# Editing a minibinder for adenylyl-sulfate kinase

The target is adenylyl-sulfate kinase from Sphingobacteriaceae.

Target sequence: MTGTQQQVNIGGTSVLGQNGMVVWLMGLSGAGKSTIARLLKQKLAEEGIFAISLDGDVMREGINKNLGFSDADRLENVRRVAEVANMLANNNVVAICSLITPLHEHQQMARETVNAPYFEVFVDCPIAVCEERDVKGLYQKARKNEIKGFTGISAPFKSPQHANLILHTAAEEPAESVALLYREIIQLIKP

Starting binder: MSKKEKIKKLYEKIDKQLKKILKIFEENPKPTKESYKKIREEARKEMEELMRLIDELARLRREQ

A model of the two together, with the target as the first chain:
């Protein structure tokens, strides 16, 4: 990628002074994806790096509220986020995506849609710990059958087979997880 | 307007523009190959404006 090495783009000036990439956080609800995304974005900002966070929970409640919880609806949601993340990355923005991404088909869709540097992170937290945290009361609602197809309760989650990094968030403090992730990606972002 | 106020307004504009781009994809949930090209081109045009706002924000932050 000839335009990624501290060069000003022809026809305009790249003001960001950074390379773009996609960081894709996948894992169960309550595993820590949103917390890690927020802290990573903050750490990058402290280093002068601009990032945008695309959070699947926010998108489900707003833009994607018309999608059901079928495997096909989850696949379409992944595709939409990956398309926007790809566009951001190709414009020198770091896109941080936080989506459950439960099946290998979903994980493949994300990976294949992005044609920029792509760093896949499995946020690995046992369901018992996620359920104990239950920050938004979603697990309680799922156990009461108030939410259909809830990943980890009535729908499966398949551990990623191609993750570049596995974060063990039941045992790690959030800052520790972010430090590991930051260390892995910073060389791809700085020209 | 103060520099801090300019930055806050730019973040608001960036957020609004990002949501506009995401909505383009939301409103076309099952695109054909042909309609997908049009959807991506529409999104690309809106991405140009998003990048203009992001570049402006970056310039303001560097002036500090």

Every structure and outcome here is computed, not measured.

## The middle of the interface and its flanks

Problem: In round 1, what happens to binding if we edit the binder with L22->I + I54->S?

Solution: Predicted binding gets much weaker. L22, on the binder's first helix, rests against target V84, while I54, on its second, covers target L16 and F50. The variant cannot be placed reliably on the target. Isoleucine branches closer to the backbone than leucine, and serine is small and polar, so either edit could spoil a hydrophobic fit.

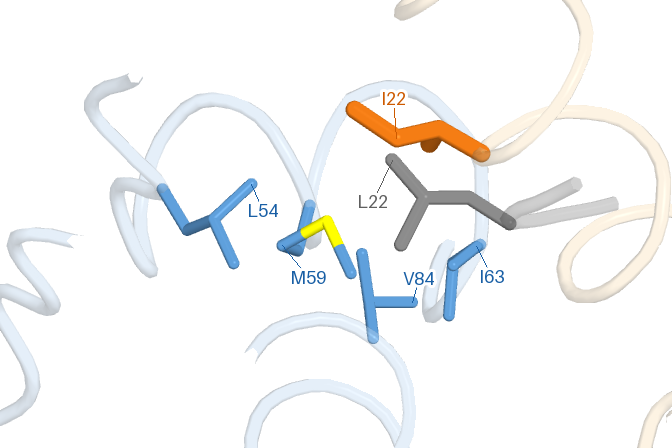
L22->I near target L54, M59, I63 and V84, with the old side chain gray, the new one orange and target residues blue. Dashes in these pictures mark polar contacts in a single prediction; a bond that most other predictions lack is treated as absent in the text.

Problem: Does round 2's P29->N + M51->L bind more tightly or more loosely than the best design so far?

Solution: More loosely, the prediction says. Binder P29, in the connecting loop, only grazes target E76 and R79, while M51, on the second helix, lies against target N91 and V93. No dependable bound structure emerges. Losing proline's rigidity or methionine's reach could be responsible.

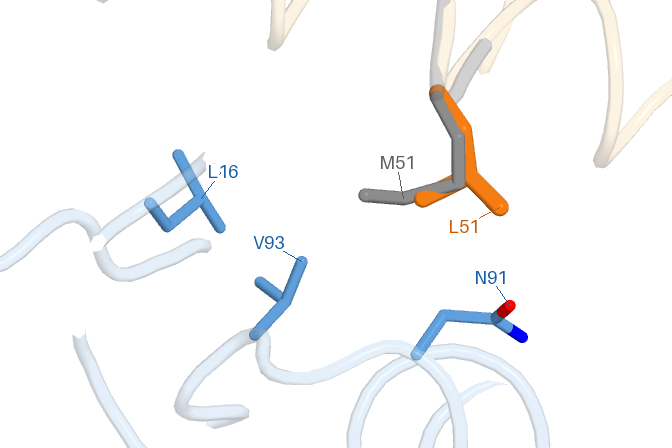
M51->L near target L16, N91 and V93.

Problem: Is it true that L22->K, in round 3, leaves binding unaffected?

Solution: No, binding is expected to drop. The variant's position on the target is uncertain, but a charged lysine is probably a poor substitute for leucine against the nonpolar target V84.

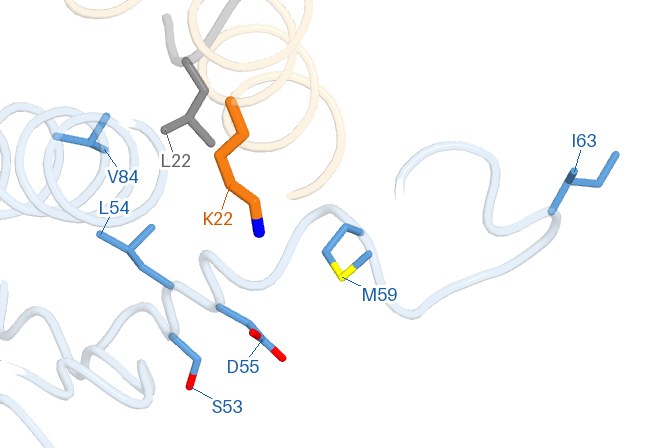
L22->K near target L54, D55, M59 and V84.

Problem: Relative to the best design so far, is round 4's L22->A a tighter or a looser binder?

Solution: Looser, as modelled, again without a reliable bound structure. Alanine adds no charge but is probably too short to reach target V84. Together with the lysine result, this suggests that binder position 22 needs both bulk and nonpolar character.

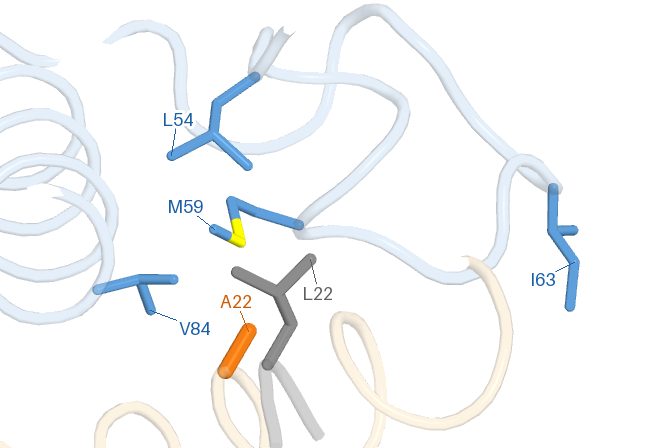
L22->A near target L54, M59, I63 and V84.

Problem: How does M47->V rate in round 5: better, worse or equivalent?

Solution: It is a worse binder by prediction. Binder M47 extends from the second helix onto M87 and L88 of a target helix. Valine is also hydrophobic but may be too short to cover both, though the modelled complex is too uncertain to show this.

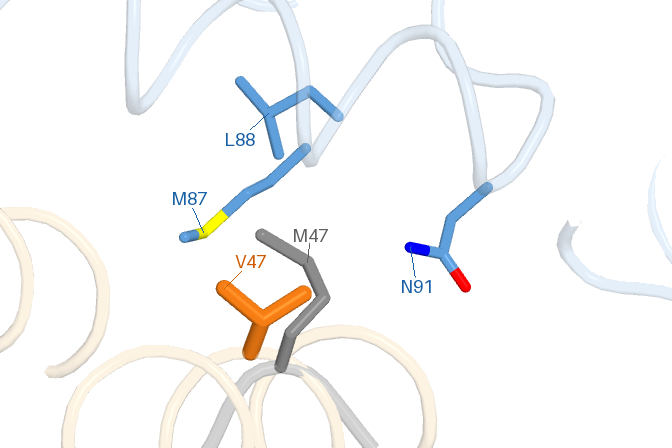
M47->V near target M87, L88 and N91.

Problem: Is round 6's R40->T a favourable change for binding?

Solution: No, it is computed to be unfavourable. Binder R40, on the second helix, forms a salt bridge with target E83. The variant has no trustworthy placement, but short, neutral threonine cannot supply that charge pairing, which likely explains the loss.

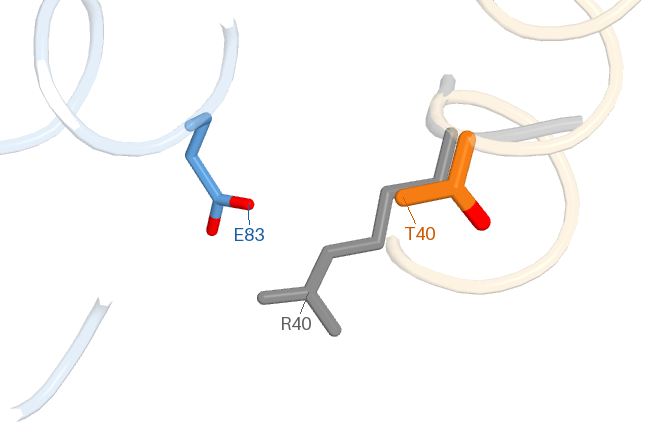
R40->T near target E83.

## The second helix and the target's V15, L16 and F50

Problem: What happens to binding with R44->N + I54->Y in round 7?

Solution: Predicted binding weakens. Binder R44 just brushes target M87, whereas I54 sits against target L16 and F50. Tyrosine's large ring may crowd that patch, but with two edits and no clear bound structure, the cause stays open.

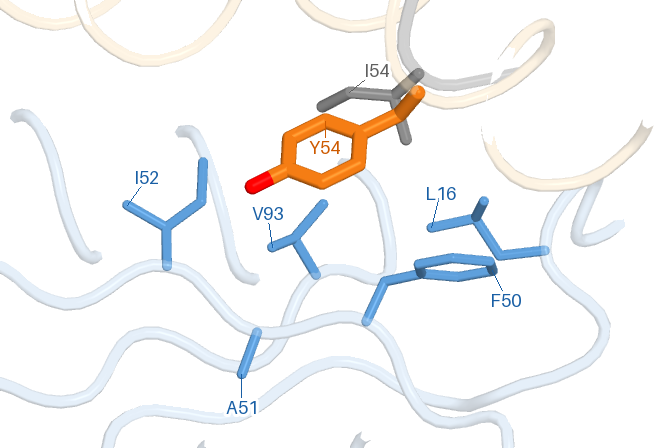
I54->Y near target L16, F50, I52 and V93.

Problem: Does round 8's R44->Q + A58->I bind more tightly or more loosely than the best design so far?

Solution: More tightly, according to the prediction. Binder Q44 skims target M87 much as arginine did. Further along the second helix, A58 hardly reached target V15 and L16, but I58 settles against both and against F50, while binder I54 gives up its contact with L16. Fuller coverage of this hydrophobic patch is a plausible explanation, although neither edit is tested alone. Both are carried forward.

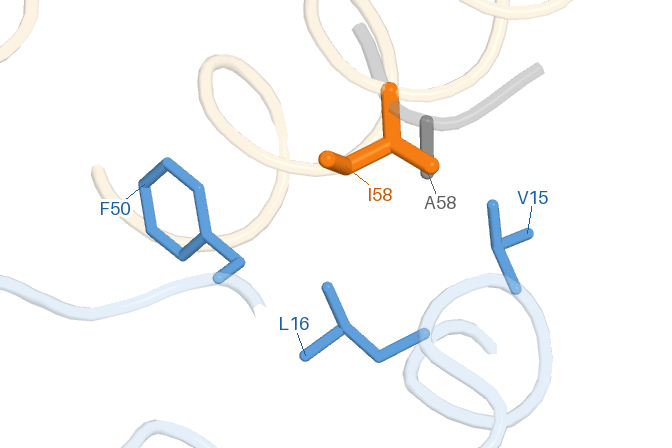
A58->I near target V15, L16 and F50.

## The first helix and its surroundings

Problem: Is it true that L22->K, tried on this updated design in round 9, leaves binding unaffected?

Solution: No, predicted binding falls sharply. Binder L22 now nestles against target M59 as well as V84, and lysine again leaves the binder without a dependable placement. The likely problem is still a charge on a nonpolar surface.

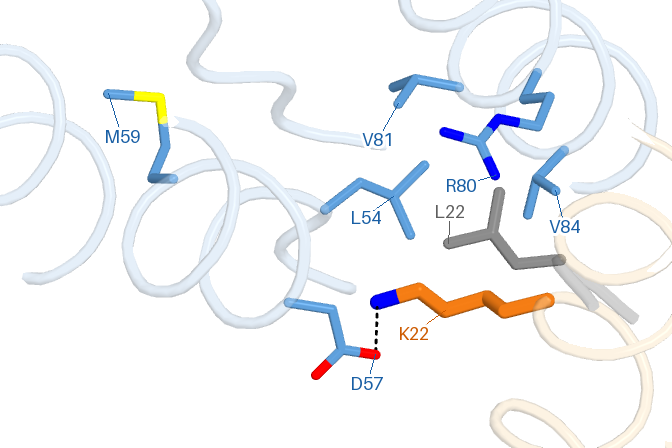
L22->K near target L54, M59, R80 and V84.

Problem: Relative to the best design so far, is round 10's F25->L tighter or looser?

Solution: Far looser in the prediction. Binder F25, on the first helix, spreads its ring across target R80, E83 and V84. The variant's contacts cannot be read with confidence, but leucine probably lacks the broad, flat face needed to span those residues.

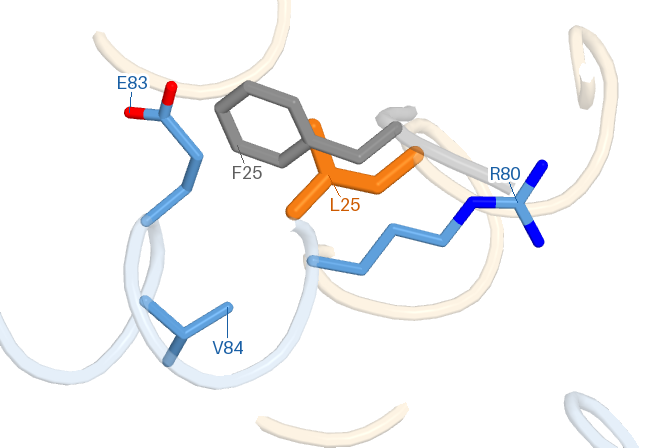
F25->L near target R80, E83 and V84.

Problem: How does E26->K + M47->R rate in round 11: better, worse or equivalent?

Solution: It is predicted to bind much worse. Binder E26, on the first helix, leans on target R80, and M47 covers target M87 and L88. Lysine could repel R80, while arginine brings charge to a hydrophobic patch. No convincing complex emerges, and either edit could be at fault.

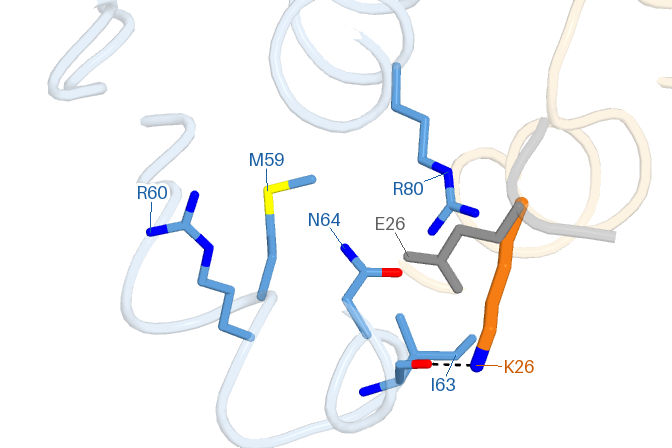
E26->K near target M59, R60 and R80.

Problem: Is round 12's E26->D + Y36->S a favourable change for binding?

Solution: Yes, the prediction is favourable. Binder D26 keeps the contact with target R80 and adds a salt bridge, perhaps because the shorter acid positions its charge better. On the second helix, Y36 lay against target E83 and hydrogen-bonded to it, whereas S36 makes no lasting contact.

Elsewhere, binder I21 gains contact with target V84, and binder K30, in the loop, gains a backbone hydrogen bond to target E76. These gains may outweigh the lost tyrosine contacts, but the credit belongs to the pair of edits. Both are kept.

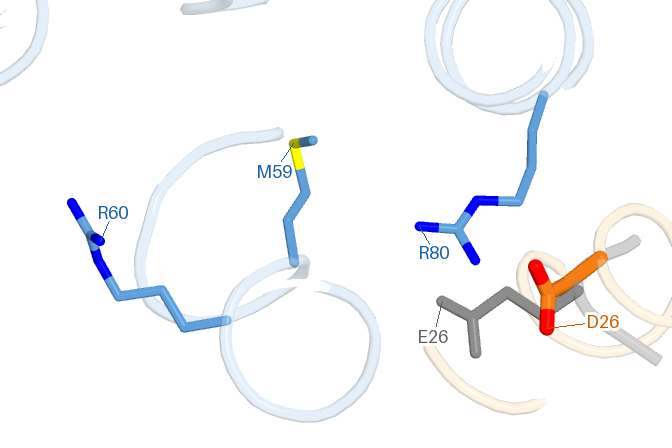
E26->D near target M59, R60 and R80.

Problem: What happens to binding if round 13 goes with I7->E?

Solution: Predicted binding improves, and the edit is kept. Binder position 7 lies early in the first helix, where neither isoleucine nor glutamate makes steady contact with the target. The contacts do not explain this gain.

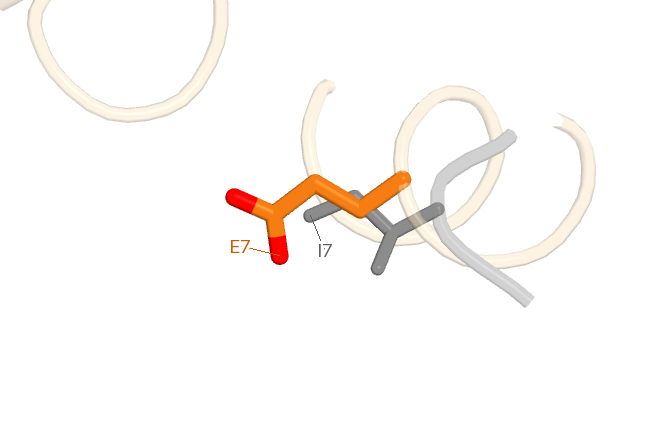
I7->E, with no target residue close enough to be drawn.

## The binder's loop and the target's E83, M87 and L88

Problem: Does round 14's T32->S + R40->L bind more tightly or more loosely than the best design so far?

Solution: More loosely, as computed. Binder position 32, in the loop, has no sustained target contact with either side chain. Leucine at 40 loses the salt bridge to target E83. The binder's loop also loses K30's backbone hydrogen bond to target E76 and P31's contact with target R79. The missing bridge fits the R40->T result, though T32->S may contribute.

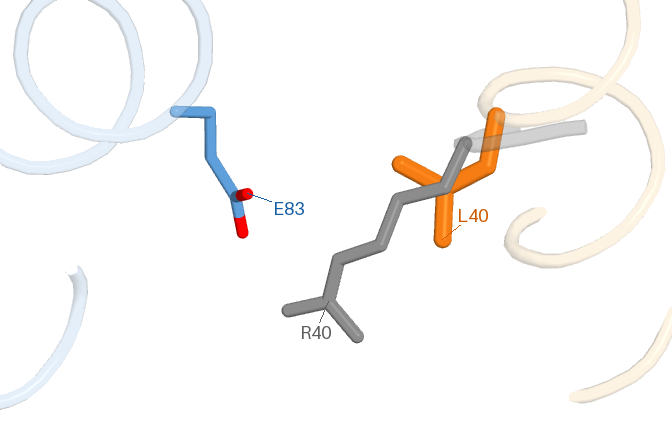
R40->L near target E83.

Problem: Is it true that M47->V, revisited in round 15, leaves binding unaffected?

Solution: No, a large drop is predicted. Binder V47 still touches target M87 but no longer reaches L88. This single edit supports the idea that methionine's length matters here.

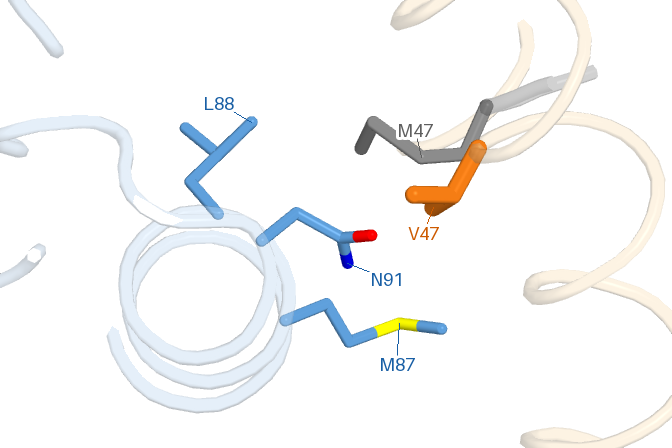
M47->V near target M87, L88 and N91.

Problem: Relative to the best design so far, is round 16's P29->Y + M47->I tighter or looser?

Solution: Much looser, as modelled. Binder P29 only skirted target E76, R79 and R80, whereas Y29 rests on E76 and hydrogen-bonds to target D73. Meanwhile binder I47, like valine, keeps target M87 and loses L88. That shared loss suggests insufficient reach, but replacing the loop's proline may also carry a cost. New contacts alone do not guarantee a gain.

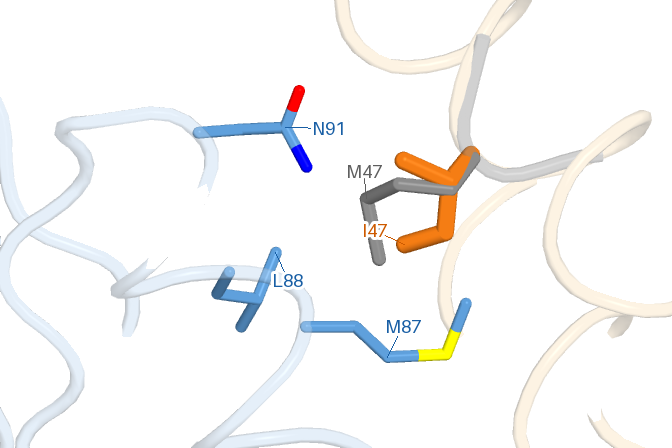
M47->I near target M87, L88 and N91.

## What this target wants from a binder

The best design overall comes from round 13. It carries I7->E + E26->D + Y36->S + R44->Q + A58->I and is predicted to bind far better than the start, with a confidently modelled interface.

Final binder: MSKKEKEKKLYEKIDKQLKKILKIFDENPKPTKESSKKIREEAQKEMEELMRLIDELIRLRREQ

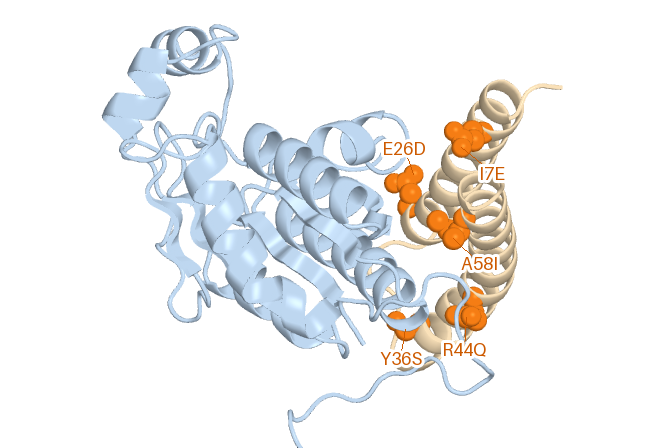
The whole final complex, with the target pale blue, the binder pale orange and side chains that differ from the start as orange spheres.

The predictions favour a hydrophobic centre with side chains of the right size: binder L22 against target M59 and V84, aromatic F25 across target R80, E83, V84 and M87, and long, flexible M47 reaching both target M87 and L88. Binder M51 extends this surface to target N91 and V93, and I54 and I58 cover the patch around target L16 and F50, though these three positions were only edited alongside others.

Around that centre, the predictions favour complementary charges: binder R40 facing target E83, and D26 facing target R80. They also tolerate losing Y36, at least alongside E26->D, and favour glutamate at 7 for reasons the interface does not reveal.

They disfavour lysine or alanine at binder position 22, leucine at 25, short branched side chains at 47 and neutral replacements at 40. Paired edits also suggest caution with positive charge at 26 or 47, serine or tyrosine at 54, and replacing P29.